The target is an acetyltransferase (GNAT) family protein from an unclassified Streptomyces, possibly one domain of it.

Target sequence: MAASAQRRGIGRSLTTALIDDARAAGIEVLTLDARGDNTHALALYRSLGFVEYGRLPDFVAVGERRYDKVFYMVDFRRQG

Starting antibody Fv, numbered sequentially along each chain: VH: QVQLVQSGAEVKKPGASVKVSCKASGYTFTGYNMSWVRQAPGQGLEWMGVIVSDGNTLYAQKLQGRVTMTTDTSTSTAYMELRSLRSDDTAVYYCARQDSPTKIVWGQGTTVTVSS VL: DIQMTQSPSSLSASVGDRVTITCRASEDISSVLSWYQQKPGKAPKLLIYAASYLQTGVPSRFSGSGSGTDFTLTISSLQPEDFATYYCQQSKSRGTFGQGTKLEIK

Here is the predicted structure of the unmutated complex.
């Protein structure tokens, strides 16, 4: 699942639902990506247990502006 | 499957320039980052810079002013040009394309020898 | 720029030995660290991503640990094909590499 644009970002209730669905389906590791300037979404993901595991600089273009593509993961096997 | 094929070995004199090409084969979308990494004989990997498919570049600070990275989208080819060559620029030069933290493809390397 | 310092710079070991290589970042990089294996004349091969996750096709004798600034690559039982140079790379900013660790088989 290679989501990369801001419009693919997920609010708290949608992200929590995704996490709950993934856990119920037995998924062990959930990954997502986001635009690096979306500090609100990134902070939300960290608050839900996601950690950054990769970054592609200036990968996403919106007009003349450039943003990093940032990769986040949560490993349900390692949440204590 | 994307493959990266680099141009052949080069022998240059100090003060000259070299331009290494890196051709992608297979189906390619825009939005890729192409990194350049070099390795002097017996030394470690040195990141040189990256070019985004739209032409934006970010170079290692020590190479700023001597390096230019470009792309030609019509031929799916990336280029790295290093100017004012010195003997310590002797190295194998790699291109590398990365789509995600786990998807990275390397070129075969291009040996550039700078000798008087 | 984030500096990556590897230790040791080289080591010799026998088949079957447990080998540990460390990497220290000059600032917090969370888990945005990869380990590569490079054999002479070849491009680097990705072993570990996100500090501790094995790349597909990499033998389970390789493992990674750490977060923040201190990271470790472990080979639990050294094999003859593990003779190589190993590099860490942070990709939080500008993709810098450690200086490498050359592993020689006795």
């Amino acid at each position: 699942m290679a989501a990369s644009a801001q419009r693919r970002g997920i609010g708290r209730s949608l992200t929590t639902a995704l996490i709950d669905d993934a856990r119920a389906a037995g998924i062990e590791v959930l990954t997502l990506d986001a635009r690096g300037d979306n500090t609100h979404a990134l902070a939300l993901y960290r608050s839900l247990g996601f950690v950054e595991y990769g970054r592609l600089p200036d990968f996403v273009a919106v007009g003349e502006r450039r943003y990093d593509k940032v990769f986040y993961m949560v490993d349900f096997r390692r949440q204590g | 499957q994307v493959q990266l094929v680099q141009s052949g070995a080069e022998v240059k004199k100090p003060g000259a320039s070299v331009k290494v090409s890196c051709k992608a084969s297979g189906y390619t979308f825009t939005g890729y980052n192409m990194s350049w990494v070099r390795q002097a004989p017996g030394q470690g990997l040195e990141w040189m810079g990256v070019i985004v498919s739209d032409g934006n570049t970010l170079y290692a600070q020590k190479l700023q002013g001597r390096v230019t990275m470009t792309t030609d989208t019509s031929t799916s080819t990336a280029y790295m040009e290093l100017r004012s060559l010195r003997s310590d620029d002797t190295a194998v030069y790699y291109c590398a394309r990365q789509d995600s933290p786990t998807k990275i493809v390397w070129g075969q390397g291009t040996t550039v020898t700078v000798s008087s | 720029d984030i500096q990556m310092t590897q230790s040791p710079s080289s080591l010799s070991a026998s088949v079957g030995d447990r080998v540990t290589i460390t990497c220290r970042a000059s600032e917090d990089i969370s888990s945005v660290l990869s380990w590569y294996q490079q054999k002479p004349g070849k491009a680097p091969k990705l072993l570990i991503y996100a500090a501790s996750y094995l790349q597909t096709g990499v033998p389970s004798r390789f493992s990674g640990s750490g977060s923040g600034t201190d990271f470790t690559l472990t080979i639990s039982s050294l094999q003859p094909e593990d003779f190589a140079t190993y590099y860490c790379q942070q990709s939080k900013s500008r993709g810098t590499f450690g200086q490498g660790t050359k592993l020689e088989i006795k």

All structures and changes in binding described here come from prediction, and none has been measured.

## Round 1: CDR-L1

Light S31L raises predicted affinity. The serine only grazes target Glu52 and Tyr53, whereas the leucine packs against target Val51 and Tyr53 and forms a backbone-to-backbone hydrogen bond with target Glu52. Light Ser30 also gains a hydrogen bond to that backbone. The nonpolar side chain probably helps seat the loop against this strand. The variant becomes the incumbent.

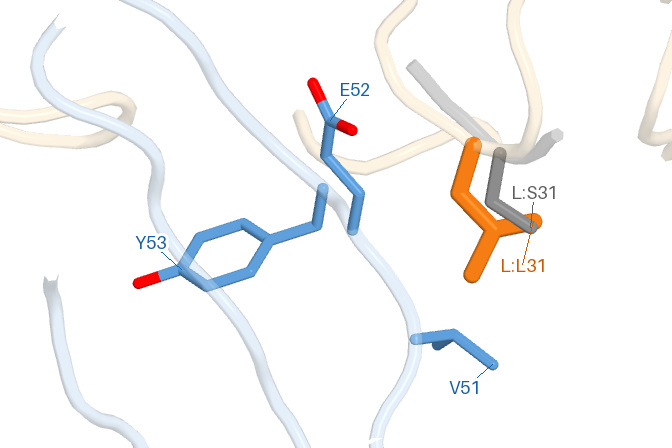
Light S31L beside target Val51, Glu52 and Tyr53, with the old side chain gray, the new one orange and target residues blue. Each close-up shows one of several predicted models, with close polar atoms joined by dashes; the text counts only contacts that most of the models share.

## Round 2: CDR-L2

With light S52Y + Y53L, the modelled interface improves. Light Ser52 offered a hydrogen bond to target Arg78. Its replacement lies against target Met73, Asp75 and Arg78 and takes over the hydrogen bond to Asp75 from light Tyr53. Light Leu53 covers target Val29 and Met73, and heavy Val52 picks up target Asp58. The pair seems to divide the work, with tyrosine facing charged residues and leucine nonpolar ones. Both mutations are kept.

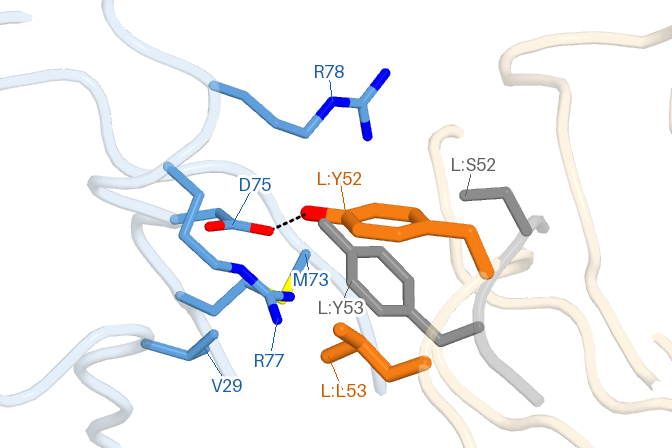
Light S52Y + Y53L with target Val29, Met73, Asp75, Arg77 and Arg78.

## Round 3: Four loops

Heavy N33L + V52T with light L53Y + S91F gives a poorer predicted binder. The pose changes: heavy 33 moves from target Phe59 to Phe71, and heavy 52 from target Asp58 to Phe59. Light Tyr53 leaves target Val29 for Asp75 and Arg78. Light Phe91 adds packing on target Gly54 and Leu56 and a backbone hydrogen bond with target Arg55. No single mutation can be blamed, and the incumbent stays.

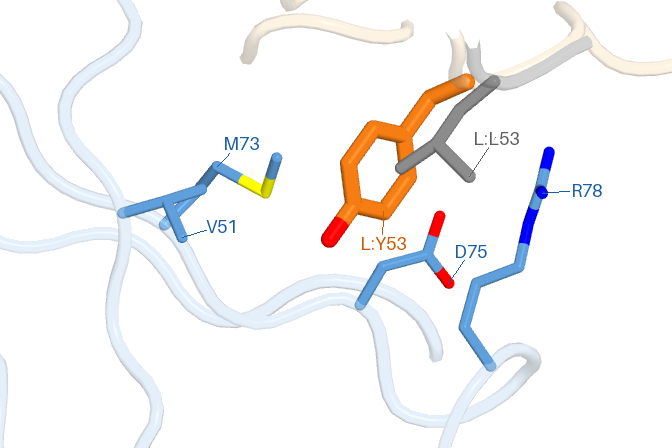
Light L53Y near target Val51, Met73, Asp75 and Arg78, with the old binder laid onto the new pose.

## Round 4: CDR-H2 and the light loops

For heavy V52H with light L31M + L53Y + K92R, predicted affinity falls sharply. Heavy His52 trades target Asp58 for Phe59 and Arg66, and light Tyr53 again gives up target Val29. Light Met31 reaches target Met73 but loses target Tyr53, and the hydrogen bonds from light 30 and 31 to the target Glu52 backbone disappear. Light Arg92 keeps the salt bridge to Glu52 without the lysine's packing. A looser hold on this strand may explain the drop, and the set is discarded.

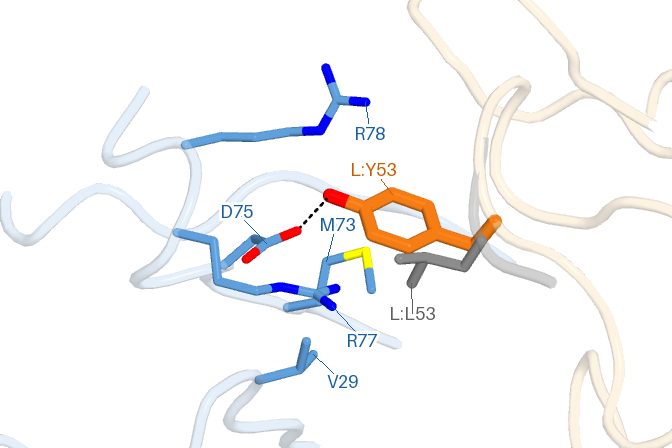
Light L53Y among target Val29, Met73, Asp75, Arg77 and Arg78.

## Round 5: Heavy 33 and 52, light 31 and 91

The modelled interface deteriorates under heavy N33S + V52L with light L31A + S91G. Light Ala31 retains the backbone hydrogen bond to target Glu52 but cannot reach target Val51 or Tyr53. Heavy Ser33 only brushes target Phe59, where asparagine packed, and light Leu53 loses target Met73. Light Gly91 adds nothing, and heavy Leu52's new contact with target Pro57 apparently cannot offset the lost packing. None is kept.

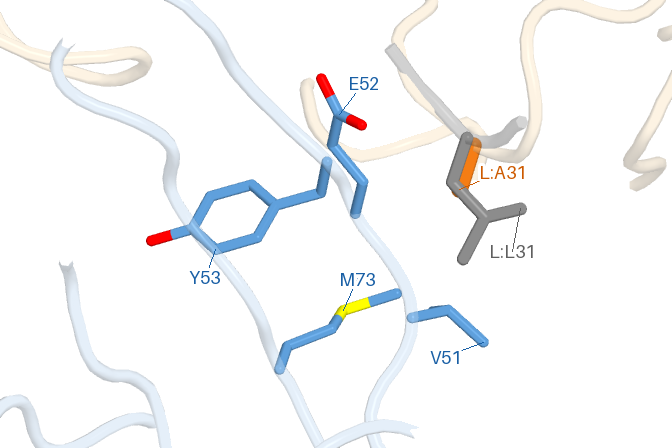
Light L31A beside target Val51, Glu52, Tyr53 and Met73.

## Round 6: CDR-H3, CDR-L1 and CDR-L3

Heavy T102I with light V32A + S91M + R94Y increases predicted affinity. Light 91, previously just skimming target Arg55, now makes a backbone-to-backbone hydrogen bond with it. Light Tyr94 packs on target Pro57, a favorable ring-on-ring pairing where arginine had no lasting contact. Heavy 102 has no stable contact either way.

Light Ala32 holds target Tyr53 but releases Glu52 and Gly54. Light Leu31 loses target Tyr53, and light Lys92 its packing and salt bridge with target Glu52. The new CDR-L3 contacts may outweigh these losses, though no mutation is isolated. All four enter the incumbent.

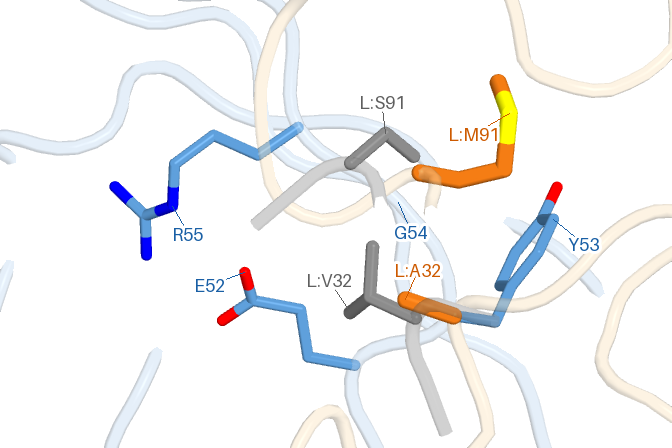
Light V32A + S91M along target Glu52, Tyr53, Gly54 and Arg55.

## Round 7: CDR-H1 and CDR-L1

Heavy Y32E with light L31I leaves predicted affinity about level. Heavy 32 loses only a marginal contact with target Phe59. Light Ile31, nonpolar like leucine, keeps target Val51 and adds target Tyr53 and Met73, while heavy Gln98 loses target Leu56. The incumbent stands.

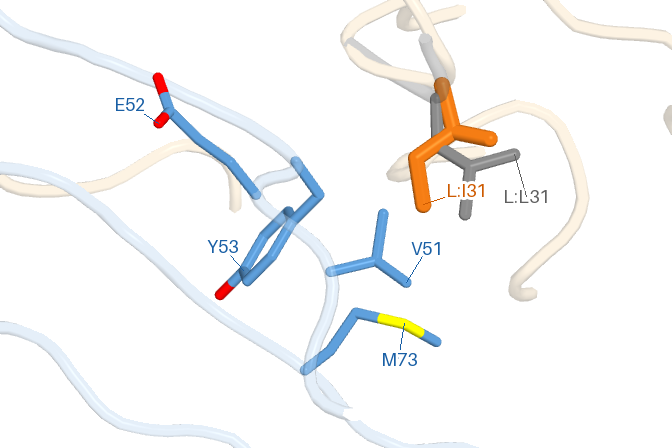
Light L31I with target Val51, Glu52, Tyr53 and Met73.

## Round 8: Light 30 and 52

Predicted affinity decreases with light S30V + Y52S. Light 30 is peripheral as either residue. Light Ser52 exchanges the tyrosine's packing on target Met73, Asp75 and Arg78, and its hydrogen bond to Asp75, for a hydrogen bond to Arg78. Losing the ring is the likelier cause, and the pair is dropped.

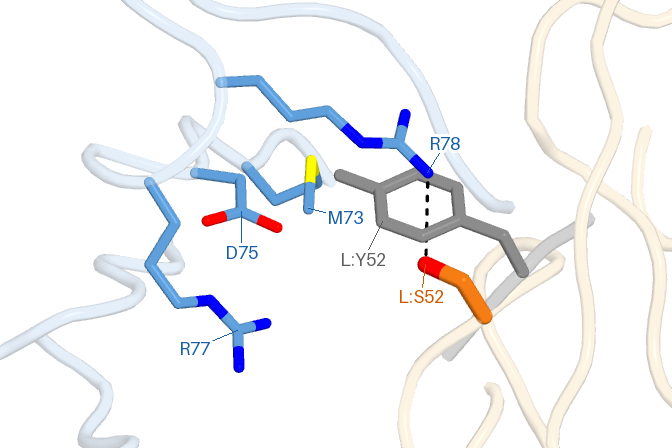
Light Y52S facing target Met73, Asp75, Arg77 and Arg78.

## Round 9: Heavy 32 and 53

Heavy Y32F + S53N makes little difference to predicted affinity. Heavy Phe32 loses the faint contact with target Phe59. Heavy Asn53 hydrogen-bonds to the backbone of target Asp58 and Phe59 and rests on target Ala61, where serine hardly engaged. These bonds may merely replace bonds to water. Neither mutation is adopted.

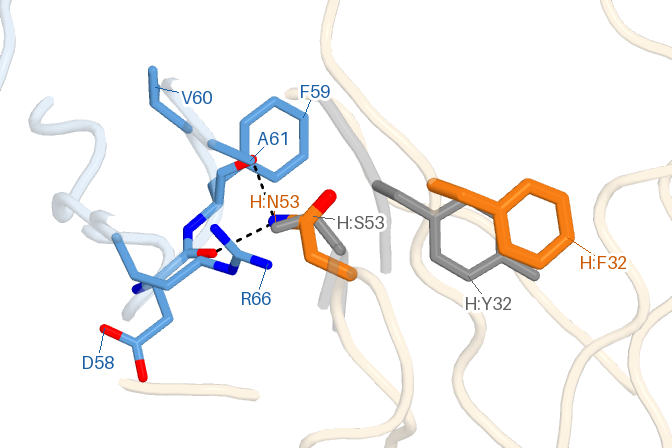
Heavy Y32F + S53N near target Asp58, Phe59, Val60, Ala61 and Arg66.

## Round 10: CDR-H3

Heavy S100L is a poorer predicted binder. Both side chains pack on target Phe71, so the extra bulk finds no new partner. Light Leu31 regains target Tyr53, but heavy Val52 loses target Asp58 and heavy Gln98 loses target Leu56. Leucine may be too large to sit comfortably here, so serine stays.

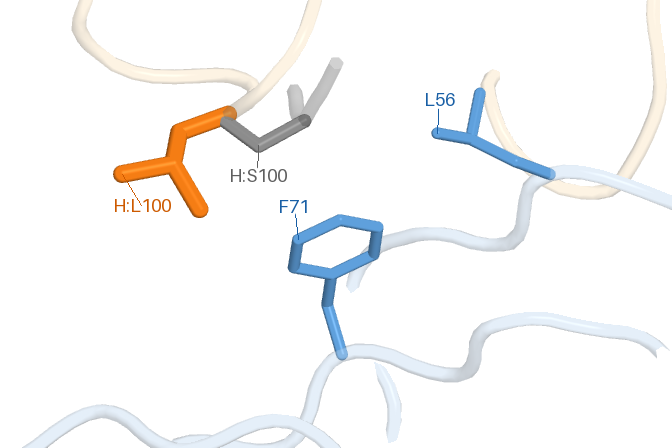
Heavy S100L next to target Leu56 and Phe71.

## Round 11: Light 31

After light L31V, predicted affinity is essentially unchanged. Valine contacts target Tyr53 in place of Val51, and heavy Gln98 slips off target Leu56. Branched nonpolar side chains appear interchangeable here, and the incumbent keeps leucine.

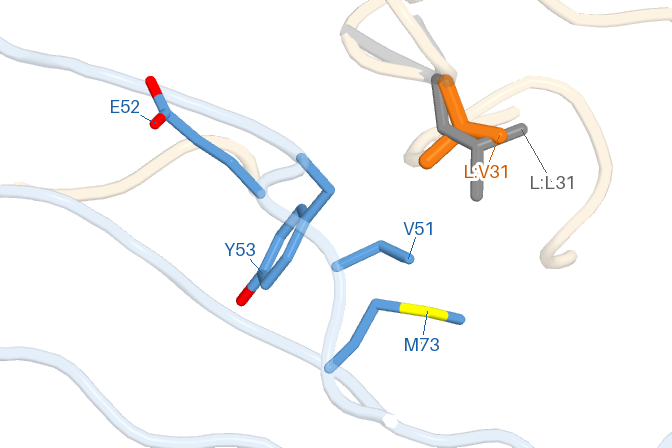
Light L31V beside target Val51, Glu52, Tyr53 and Met73.

## Round 12: Light framework and CDR-L2

The modelled interface is about as good with light Y49W + L53M. Framework Trp49 keeps target Tyr53 and extends to target Thr31, while light Met53 covers target Val29 and Met73 as leucine did. Light Leu31 regains target Tyr53. Heavy Val52 and Gln98 lose target Asp58 and Leu56, so those losses need not be costly. The incumbent is retained.

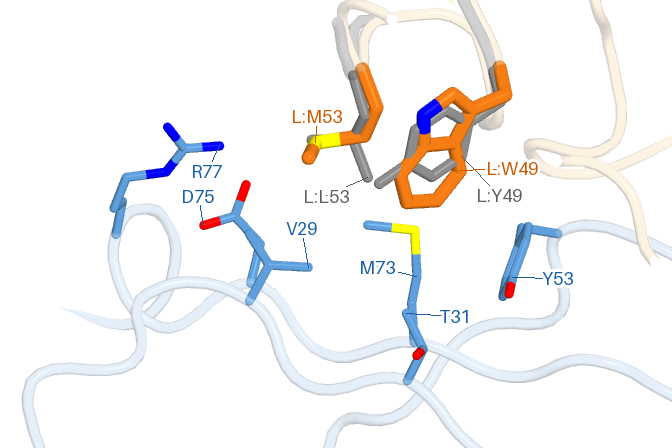
Light Y49W + L53M with target Val29, Thr31, Tyr53 and Met73.

## Round 13: Heavy 99 and 100

Heavy D99Y + S100F lowers predicted affinity. Heavy 99 goes from glancing contacts to no stable ones, while heavy Phe100 spreads from target Phe71 onto Gly54 and Leu56. The pose shifts, separating light Tyr49 from target Tyr53 and heavy Gln98 from target Leu56. As in round 10, bulk at heavy 100 may displace the binder. The pair is set aside.

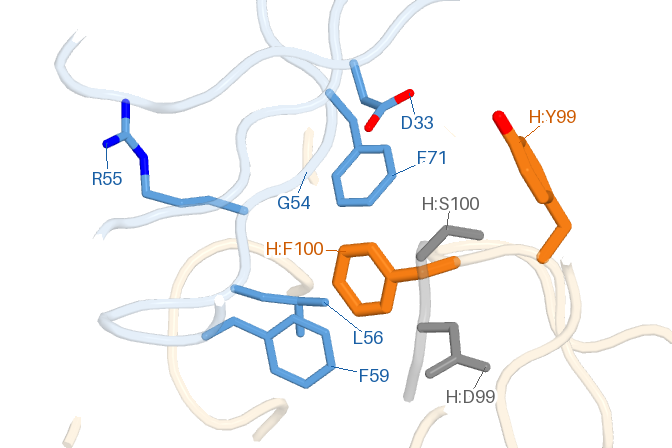
Heavy D99Y + S100F near target Gly54, Leu56, Phe59 and Phe71.

## Round 14: CDR-H3 and CDR-L2

With heavy P101N and light L53N, the modelled interface deteriorates badly. Heavy Pro101 packed against target Tyr53 and Phe71, but asparagine only grazes target Thr31. Light Asn53 abandons target Val29 and Met73 for a hydrogen bond to target Arg77. The pose shifts, bringing heavy Val50, Val52 and Asn56 to target Phe59 and pulling light Tyr49 off target Tyr53. Polar amides probably suit these hydrophobic surfaces poorly, though their effects cannot be separated. Neither is kept.

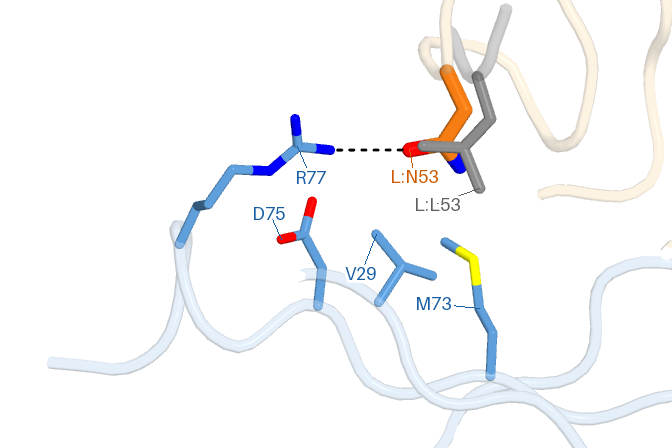
Light L53N with target Val29, Met73, Asp75 and Arg77.

## Round 15: CDR-L3

Predicted affinity falls steeply with light M91Y. The backbone hydrogen bond to target Arg55 survives. Heavy Val52 and Gln98 lose target Asp58 and Leu56, but they do so harmlessly in round 12, so the contacts leave the drop unexplained. A rigid ring may fit less well than flexible methionine, which stays.

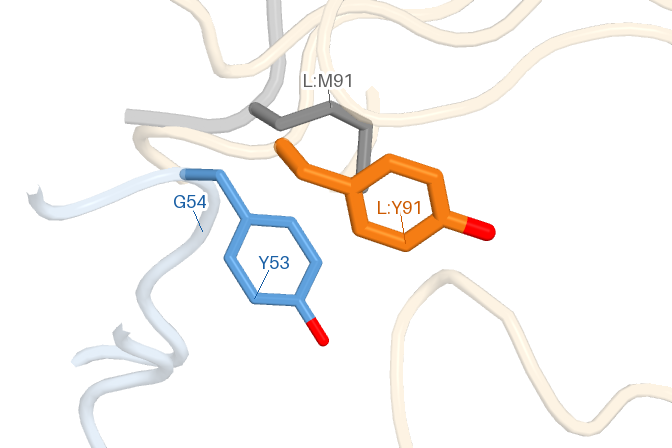
Light M91Y beside target Tyr53 and Gly54.

## Round 16: CDR-H2 and CDR-L3

Heavy S53D with light K92T is a comparable predicted binder. Heavy Asp53 turns a faint contact with target Arg66 into a salt bridge, perhaps of little value because heavy Asp54 already pairs with that arginine. Light 92 only skims target Arg55 as either residue. The incumbent holds.

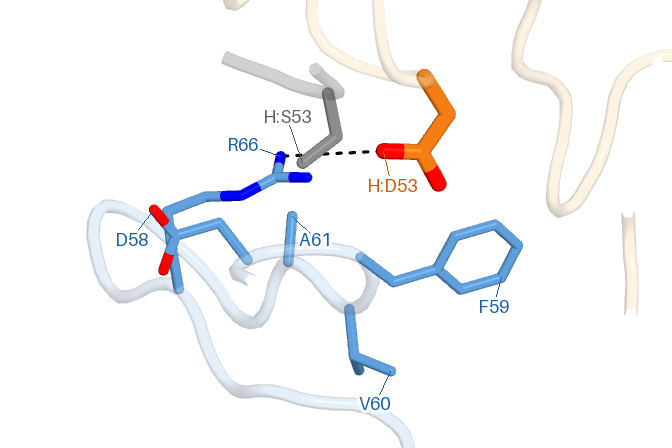
Heavy S53D near target Asp58, Phe59, Ala61 and Arg66.

## Round 17: Light 50 and 52

Light A50L + Y52E yields a far poorer predicted binder. The variant cannot be placed reliably, so its contacts are unknown. Leucine may crowd target Tyr53, which light Ala50 packs against, and glutamate would replace the tyrosine ring with a negative charge near target Asp75. Both are rejected.

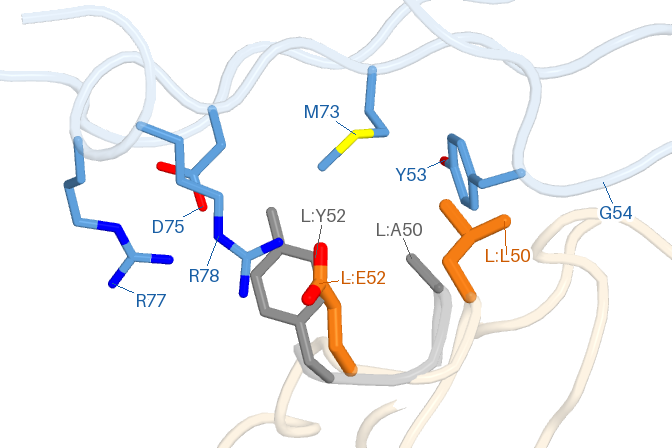
Light A50L + Y52E near target Tyr53, Met73, Asp75 and Arg78, with the variant laid onto the earlier design's pose.

## The resulting design

The best design is the round 6 incumbent, carrying heavy T102I and light S31L + V32A + S52Y + Y53L + S91M + R94Y. It is a far better predicted binder than the start, and its interface is modelled with confidence.

Final sequence: VH: QVQLVQSGAEVKKPGASVKVSCKASGYTFTGYNMSWVRQAPGQGLEWMGVIVSDGNTLYAQKLQGRVTMTTDTSTSTAYMELRSLRSDDTAVYYCARQDSPIKIVWGQGTTVTVSS VL: DIQMTQSPSSLSASVGDRVTITCRASEDISLALSWYQQKPGKAPKLLIYAAYLLQTGVPSRFSGSGSGTDFTLTISSLQPEDFATYYCQQMKSYGTFGQGTKLEIK

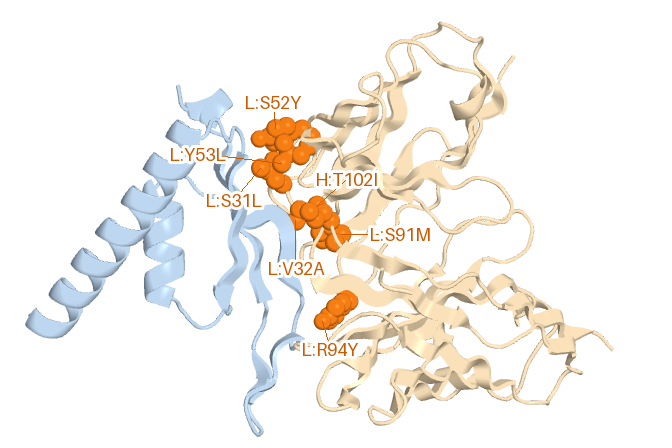
The whole final complex, with the target pale blue, the binder pale orange and side chains that differ from the start as orange spheres.

## What the target wants

The predictions favor mostly nonpolar coverage of the target's strands. Target Tyr53 is central, surrounded by light Ala32, Tyr49 and Ala50 and heavy Pro101. Light 31 suits leucine, isoleucine or valine near target Val51 and Tyr53. Light 52 favors tyrosine across target Met73, Asp75 and Arg78, paired with leucine or methionine at light 53 over target Val29 and Met73.

In CDR-L3, the favored combination is Met91, backbone-bonded to target Arg55, with Tyr94 on target Pro57. Heavy Ser100 and Pro101 meet target Phe71, and heavy Asp54 supplies a salt bridge to target Arg66. Extra polar contacts from heavy 53 bring no evident predicted gain.

The clearest things to avoid, each tested alone, are tyrosine at light 91 and leucine at heavy 100. On evidence from combined mutations, the predictions also disfavor phenylalanine at heavy 100, asparagine at heavy 101 and light 53, enlarging light Ala50, and giving up light Tyr52.